Nanobody replacements against a RelE/ParE family toxin

The target is a type II toxin-antitoxin system RelE/ParE family toxin from Coriobacteriia.

Target sequence: MSRQYRLQYLPLFWDDLEQAVFYVRDVLKNPAAAERLLDRTEEAILEHAKAPTIAQVHKTTRNRPLPYHWFAVGNYMVFYVVMGDVMEVRRFIYGARDLTKMLP

Starting nanobody, numbered sequentially along the chain: QVQLQESGGGLVQAGGSLRLSCAASERLSNFGKVGWFRQAPGREREFLAQIRWLTGKAYYAESVKDRTTISRDNAKNTVYLEMNNLNADDTGIYFCAAAQSVTGRSPSSYDYWGQGTQVTVSS

In silico complex, binder last:
Amino acid sequence: MSRQYRLQYLPLFWDDLEQAVFYVRDVLKNPAAAERLLDRTEEAILEHAKAPTIAQVHKTTRNRPLPYHWFAVGNYMVFYVVMGDVMEVRRFIYGARDLTKMLP
Amino acid sequence: QVQLQESGGGLVQAGGSLRLSCAASERLSNFGKVGWFRQAPGREREFLAQIRWLTGKAYYAESVKDRTTISRDNAKNTVYLEMNNLNADDTGIYFCAAAQSVTGRSPSSYDYWGQGTQVTVSS
Repeated sequence: MSRQYRLQYLPLFWDDLEQAVFYVRDVLKNPAAAERLLDRTEEAILEHAKAPTIAQVHKTTRNRPLPYHWFAVGNYMVFYVVMGDVMEVRRFIYGARDLTKMLP
Repeated sequence: QVQLQESGGGLVQAGGSLRLSCAASERLSNFGKVGWFRQAPGREREFLAQIRWLTGKAYYAESVKDRTTISRDNAKNTVYLEMNNLNADDTGIYFCAAAQSVTGRSPSSYDYWGQGTQVTVSS
């Protein structure tokens, strides 16, 4: 059976998420969709935390000592790393943006 | 590790109102939810209200929803609880709590807790 991975979040992830919520709620005038985005994002994070090394490794980081895993929530990508029994959620990025400078 | 500190407790007359504040040592925008609970003598902690920080959406316990308001102030990094028409059953210790999870309303779904502030309602 799966072991429990401890979830950890970078402040930058929360900054990313806040910008996405602002856009959906305030620019697109869709507060219900902003709430659903938060629900779906947490649900997906908790599901991946059950077996965090299974998700795709982003190819630009594949050969790094600490490669980035990712999964999609709608049009957003959630990026995280795995450090022992810790899943550290790092970024929440809209899928069409330039990832080269956002995944150091 | 966020530290939470409640204030605004004390003695209140029956029929009166309370306004509690909870200040945090870290940005509450780094958390999924912030909530208020209370504990009457000899009873378990009871959920009162929570707010999803990033959107400001509030949720209330059915028993208090018609006289209770939770609100936030991003600039002051503070969450508030207002409750009107108090009675003796509202006496207890009121706690502020925060969690990174956005779901759940039981005490076990919250990660960080304040020390609590006493509210005593006299008749």

All structures and outcomes here come from a structure prediction model, and none has been tested experimentally.

What happens with lysine in place of the binder's Arg52, in CDR2? Predicted affinity is far lower. The arginine forms salt bridges with target Glu35 and Asp39, hydrogen bonds to the Glu35 backbone and lies against Leu38. Lysine keeps the charge but has fewer hydrogen bond donors, which may matter in this arrangement. The candidate cannot be placed reliably, and the starting sequence remains the working design.

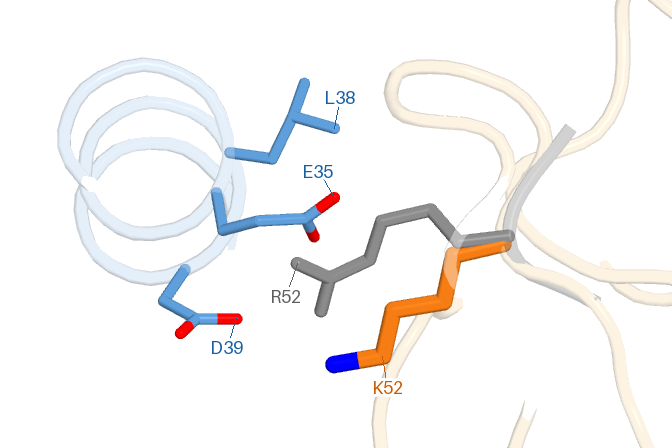
Lysine in place of Arg52, overlaid on the earlier pose by target Glu35, Leu38 and Asp39, with the old side chain gray, the new one orange and target residues blue. The close-ups each come from a single predicted structure, whose polar contacts are dashed; the text follows the consensus of the predictions, so the two can differ.

How does the binder fare with valine in place of Leu54 and alanine in place of Thr103? The calculation strongly disfavors the pair and finds no dependable pose. Leu54 in CDR2 rests on target Trp14, Leu17, Glu18 and Leu38, while Thr103 in CDR3 only grazes Glu42. The shorter valine may fail to reach that largely hydrophobic patch, though the two effects cannot be separated.

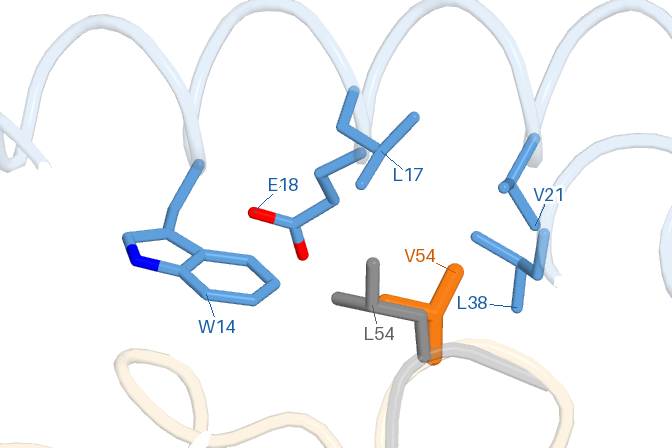
Valine in place of Leu54, overlaid on the earlier pose near target Trp14, Leu17, Glu18 and Leu38.

What about aspartate in place of Thr55, in CDR2? This is predicted to be highly deleterious. The threonine packs against and hydrogen bonds to target Glu35, and its backbone bonds to Arg25. The candidate's pose is uncertain, but a carboxylate beside Glu35 would plausibly be repelled.

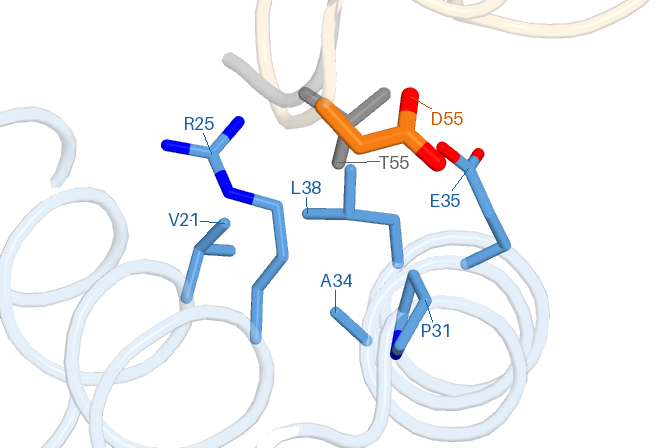
Aspartate in place of Thr55, overlaid on the earlier pose near target Arg25 and Glu35.

And leucine in place of Thr55, together with arginine in place of Ser101? The candidate ranks far lower, with no trustworthy pose. Both replacements remove a hydroxyl from a residue that hydrogen bonds to a target glutamate, Thr55 to Glu35 and Ser101 in CDR3 to Glu42. Both also add bulk, so either could be responsible.

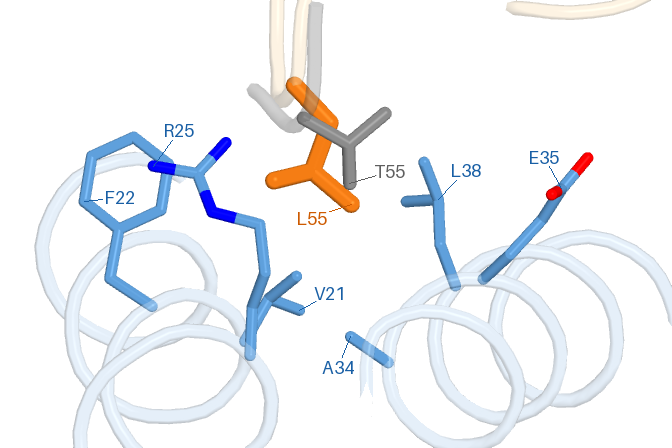
Leucine in place of Thr55, near target Val21, Phe22, Arg25 and Glu35.

What follows from methionine in place of Phe31 and histidine in place of Arg52? The result is a much poorer predicted binder whose position is unresolved. Phe31 in CDR1 makes only glancing contact with target Trp14. Histidine is short and mostly uncharged, so it probably cannot sustain the salt bridges to target Glu35 and Asp39, although the methionine may contribute too.

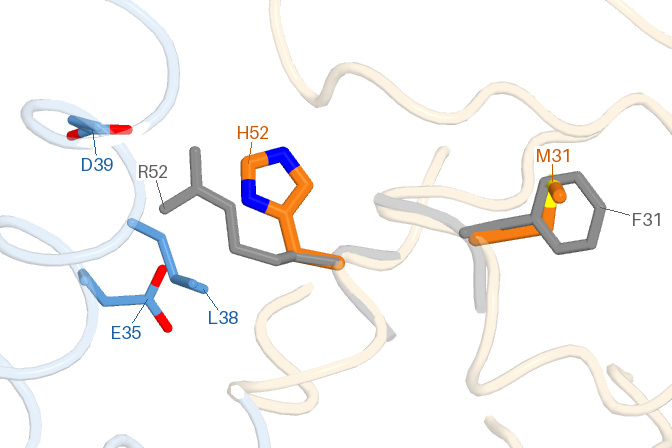
Histidine in place of Arg52, from the candidate with methionine in place of Phe31, overlaid on the earlier pose near target Glu35 and Asp39.

How do serine in place of Asn30 and isoleucine in place of Val102 compare? They rank lower. Asn30 in CDR1 lies against target Trp14 and Val102 in CDR3 against Glu42, each also making a hydrogen bond through its backbone. The new side chains could in principle keep such bonds, and without a reliable pose the decline is unexplained.

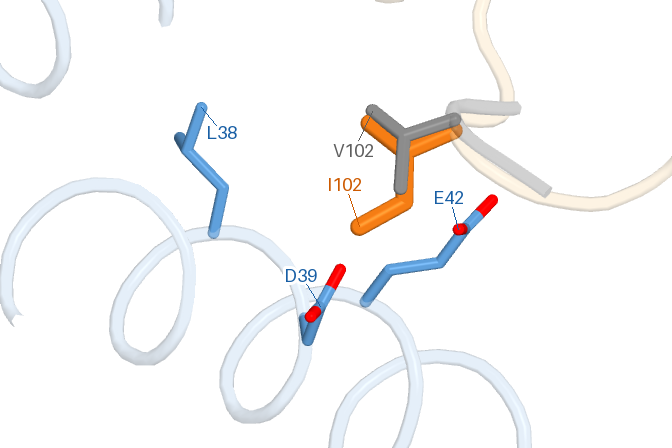
Isoleucine in place of Val102, overlaid on the earlier pose near target Leu38, Asp39 and Glu42.

What does arginine in place of Thr103 do? It sharply lowers predicted affinity. The threonine hardly meets target Glu42, and a positive charge might seem to suit the acidic surface nearby. Yet no convincing complex emerges, and the contacts do not say why.

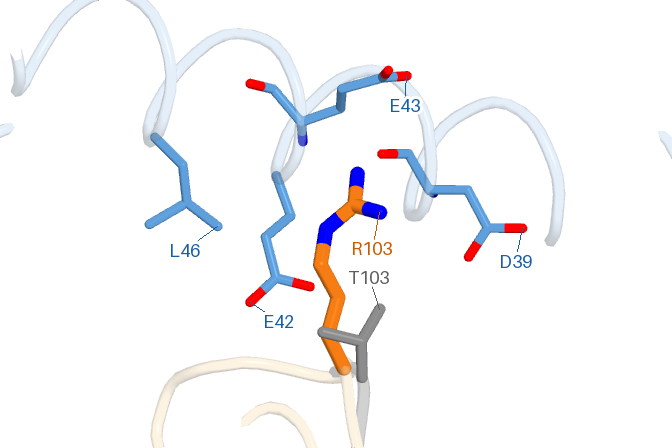
Arginine in place of Thr103, overlaid on the earlier pose near target Asp39, Glu42 and Glu43.

What is the effect of isoleucine in place of Gln100, in CDR3? It is heavily disfavored by the calculation, and the pose becomes uncertain. Glutamine lies against target Tyr9 and Trp14. Isoleucine is more hydrophobic, but branching close to the backbone may fit these rings or the loop poorly.

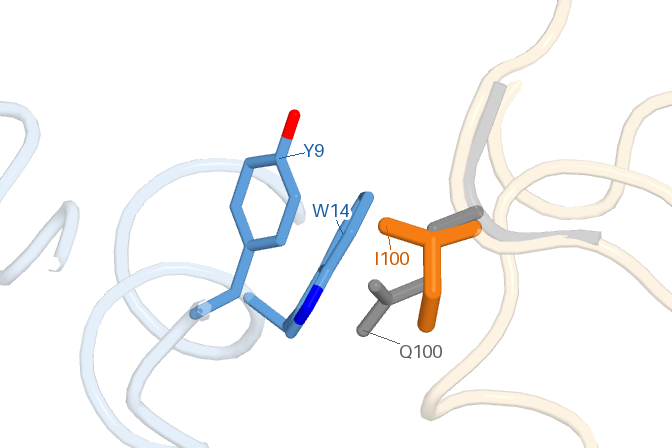
Isoleucine in place of Gln100, overlaid on the earlier pose near target Tyr9 and Trp14.

What if aspartate stands in place of both Ser29 and Asn30? The candidate ranks much lower and finds no settled position. These CDR1 residues sit by target Trp14, with Ser29 also brushing Glu18. Two new negative charges near target Asp15 and Glu18 are likely to be repelled.

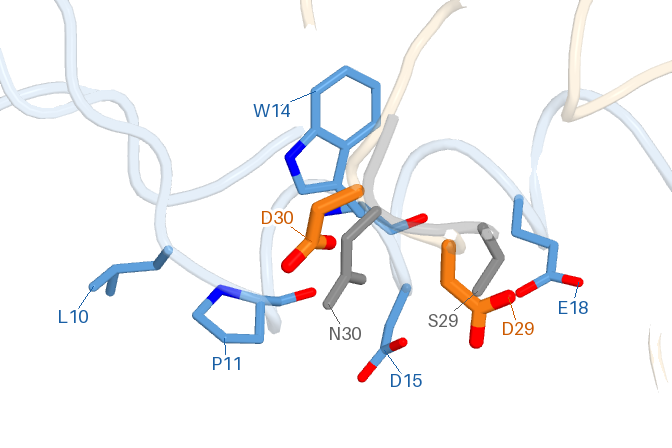
Aspartates in place of Ser29 and Asn30, overlaid on the earlier pose near target Trp14, Asp15 and Glu18.

How about lysine in place of Arg27 and histidine in place of Val102? Together they are predicted to be very deleterious. Arg27 in CDR1 forms salt bridges with target Asp15 and Glu18, and Val102 sits against Glu42. Lysine might bridge less well, or the histidine ring might not fit, but no pose is firm enough to tell.

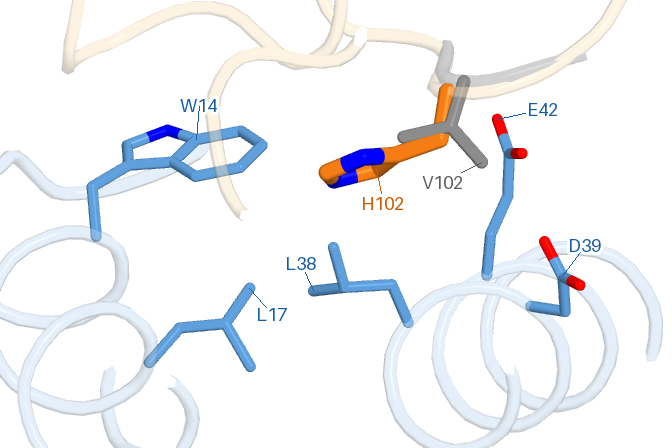
Histidine in place of Val102, overlaid on the earlier pose near target Leu38, Asp39 and Glu42.

What comes of proline in place of Asn30? Predicted affinity is higher, and this candidate becomes the working design. The backbone hydrogen bond to target Trp14 disappears, but proline packs against Trp14, Leu17 and Glu18, and the binder shifts. Its Leu54 leaves Trp14 and Leu17, its Ser29 settles on Trp14, and its Phe31 now reaches Tyr9 and Phe13 as part of a broad hydrophobic contact. The rigid proline may shape CDR1 so that the phenylalanine can bury itself.

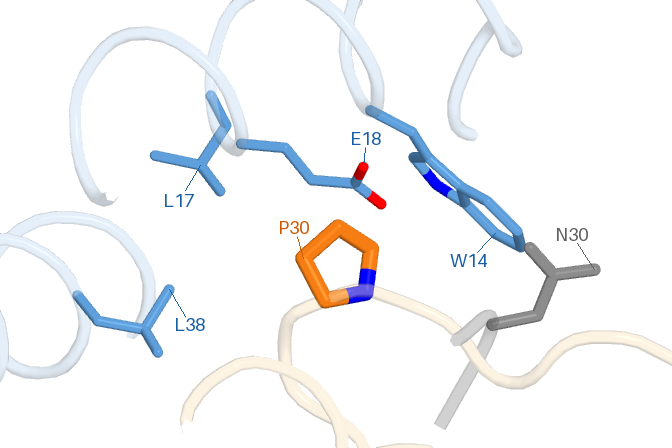
Proline in place of Asn30, with the old binder overlaid on the new pose, near target Trp14, Leu17, Glu18 and Leu38.

And proline in place of the neighboring Ser29? This is predicted to be neutral and is not kept. Either residue rests on target Trp14. The binder's Phe31 gains contact with Trp14 and its Val102 a backbone bond to Glu42, while its Arg27 loses Asp15 and its Pro30 loses Leu17. These changes may roughly cancel.

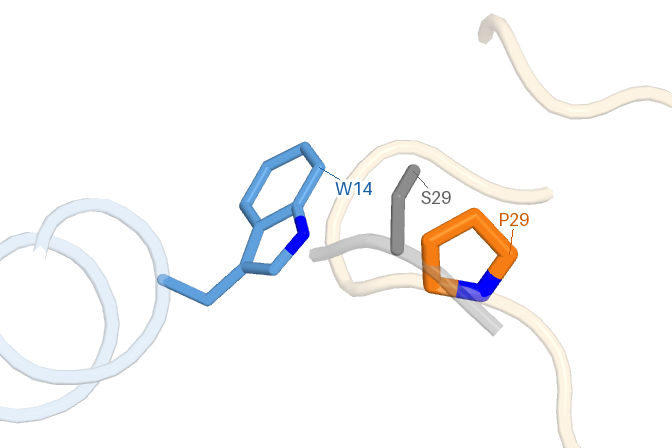
Proline in place of Ser29, beside target Trp14.

What happens with aspartate in place of Phe31? The candidate is a far poorer predicted binder, with no credible pose. In the working design the ring contacts target Tyr9, Phe13, Leu17, Leu38, Thr41, Glu42 and Ile45. A small charged group would leave this mostly nonpolar pocket unfilled and be costly to bury.

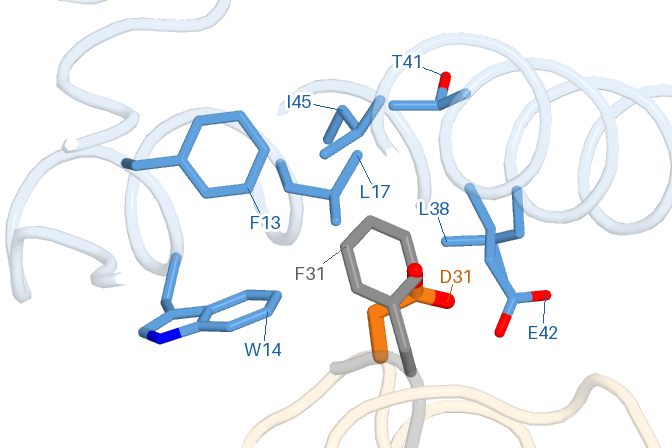
Aspartate in place of Phe31, among target Phe13, Leu17, Leu38 and Ile45.

How does tyrosine in place of Ser101 fare? It ranks about level, so the working design stands. Serine's hydrogen bond to target Glu42 gives way to packing on Tyr9. The binder's Phe31 picks up Trp14, while its Arg27 loses both salt bridges and its Pro30 parts from Leu17. The new aromatic contacts seem to offset the losses.

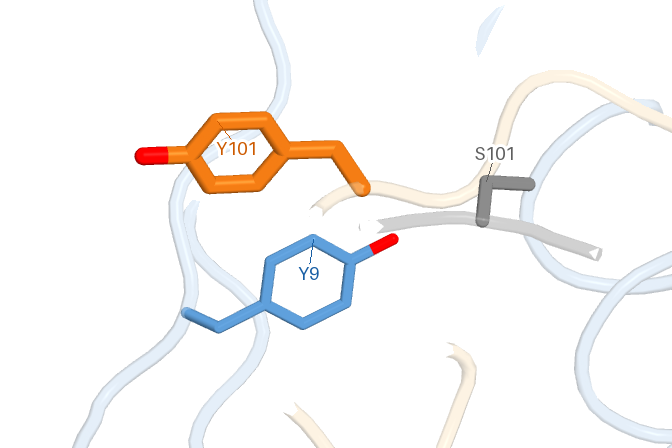
Tyrosine in place of Ser101, with the old binder overlaid on the new pose, beside target Tyr9.

What about isoleucine in place of Phe31 with lysine in place of Gln100? Predicted affinity drops steeply. Isoleucine touches only target Trp14, abandoning the pocket, and neighboring CDR1 contacts are lost too. Gln100 only skims target Glu42 by now, and lysine finds no stable partner. The emptied pocket is the likelier cause, suggesting that hydrophobicity needs the right size and shape, though lysine is not tested alone.

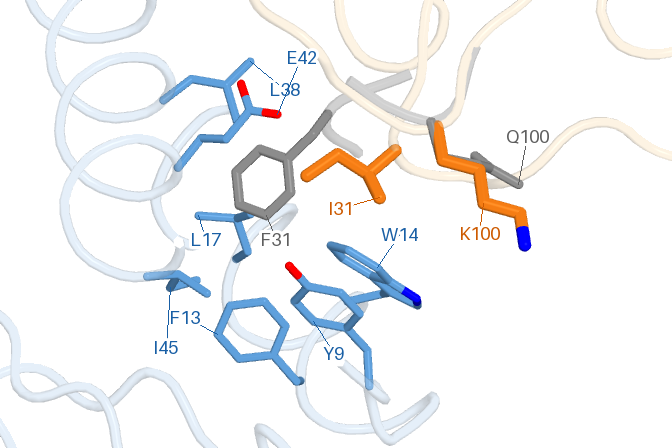
Isoleucine in place of Phe31 and lysine in place of Gln100, with target Tyr9, Phe13, Trp14 and Glu42.

What results from serine in place of Pro30 and alanine in place of Val102? The calculation strongly disfavors them and cannot place the binder with confidence. Serine gives up the rigid ring that meets target Trp14, Leu17 and Glu18, and alanine shortens a residue already scarcely touching Asp39 and Glu42. Losing the proline probably matters, though alanine may share the blame.

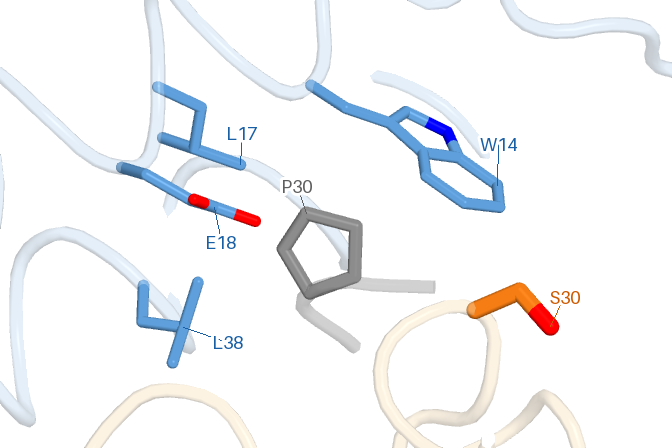
Serine in place of Pro30, overlaid on the earlier pose near target Trp14, Leu17 and Glu18.

What do aspartate in place of Gln100 and leucine in place of Val102 bring? The pair is predicted to be beneficial, and both join the working design. Position 100 still only skims target Glu42, whereas leucine packs on Leu38 and Glu42 and bonds to Glu42 through its backbone. The gain comes although the binder's Arg27 loses both salt bridges and its Pro30 loses Leu17. Leucine's longer reach is a plausible explanation, but neither replacement is isolated.

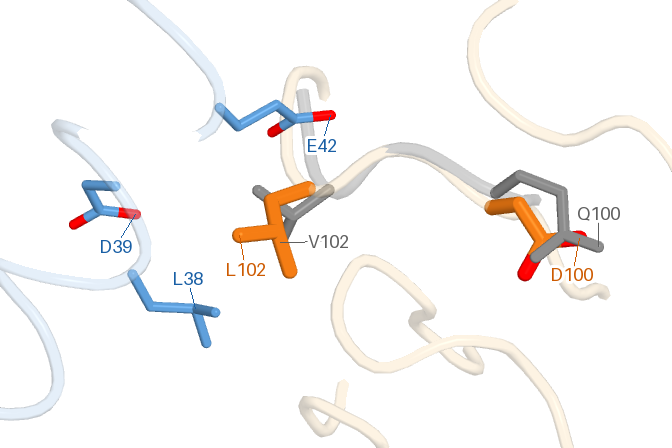
Leucine in place of Val102 and aspartate in place of Gln100, near target Leu38, Asp39 and Glu42.

How does lysine in place of Arg52 fare in this background? It is favored by the calculation and carried forward. Lysine keeps both salt bridges to target Glu35 and Asp39, while the binder's Thr55 loses its backbone bond to Arg25 and its Leu102 stops packing on Glu42. The contacts do not explain the gain. Arginine had already lost its extra contacts with Leu38 and the Glu35 backbone, which may be why a replacement so costly at the start is now tolerated.

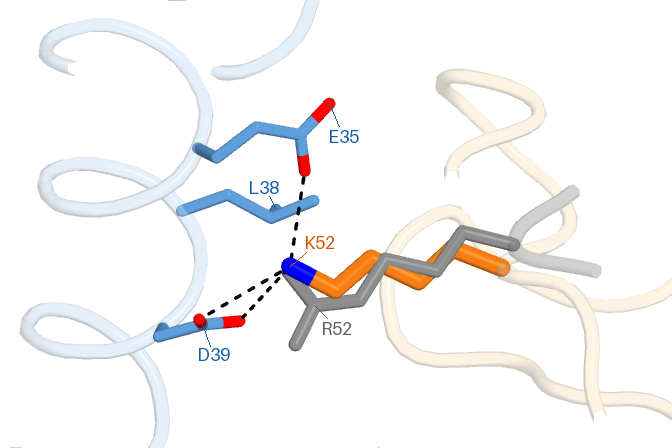
Lysine in place of Arg52, near target Glu35, Leu38 and Asp39.

And valine in place of Ser101? It ranks lower and is set aside. Valine cannot make serine's hydrogen bond to target Glu42 and only brushes that residue. The binder's Leu102 regains its packing on Glu42, but its framework Arg72 comes near the like-charged target Arg25. Unlike tyrosine, valine seems to offer little in exchange for the lost bond.

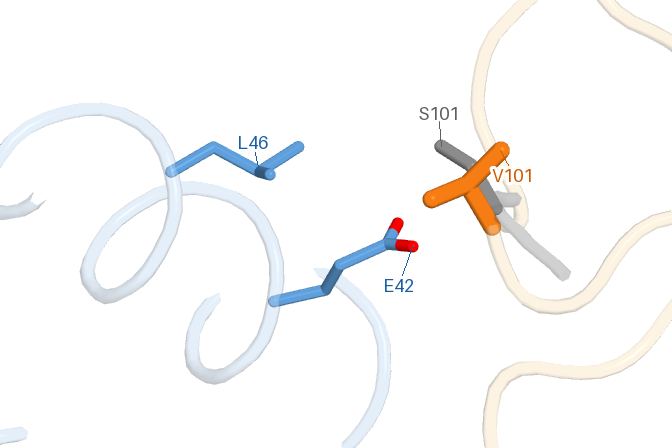
Valine in place of Ser101, near target Glu42 and Leu46.

The best design overall carries Pro30, Lys52, Asp100 and Leu102. It ranks far above the start, and its interface is predicted with confidence.

Final sequence: QVQLQESGGGLVQAGGSLRLSCAASERLSPFGKVGWFRQAPGREREFLAQIKWLTGKAYYAESVKDRTTISRDNAKNTVYLEMNNLNADDTGIYFCAAADSLTGRSPSSYDYWGQGTQVTVSS

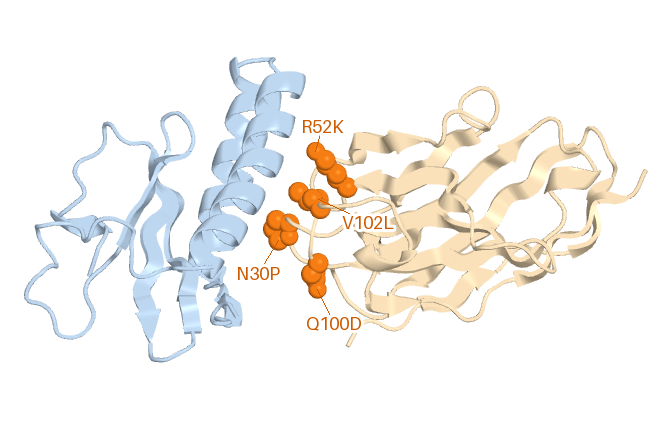
The final complex, with the target pale blue, the binder pale orange and side chains that differ from the start as orange spheres.

What does this target want from a binder? The predictions favor a large aromatic side chain at binder position 31, filling the pocket lined by target Tyr9, Phe13, Trp14, Leu17, Leu38 and Ile45, with proline at 30 and serine or proline at 29 against Trp14. They favor leucines on the surrounding surface, at 54 against target Val21, Phe22 and Leu38 and at 102 against Leu38, although both were changed only in combination.

At the acidic edge, the predictions favor a positive charge at binder position 52 for target Glu35 and Asp39, with the choice of lysine or arginine depending on the rest of the design. The binder's Thr55 hydrogen bonds to Glu35, where its Lys57 also packs. Position 101 suits serine bonding to target Glu42, or tyrosine reaching Tyr9. The binder's Arg27 salt bridges appear dispensable in the shifted pose.

The calculations argue against shrinking or charging binder position 31, against aspartate at 55 or at 29 and 30 together, and against valine at 101. They also disfavor arginine at 103 in the starting design, so adding positive charge near an acidic patch is no guarantee of higher predicted affinity.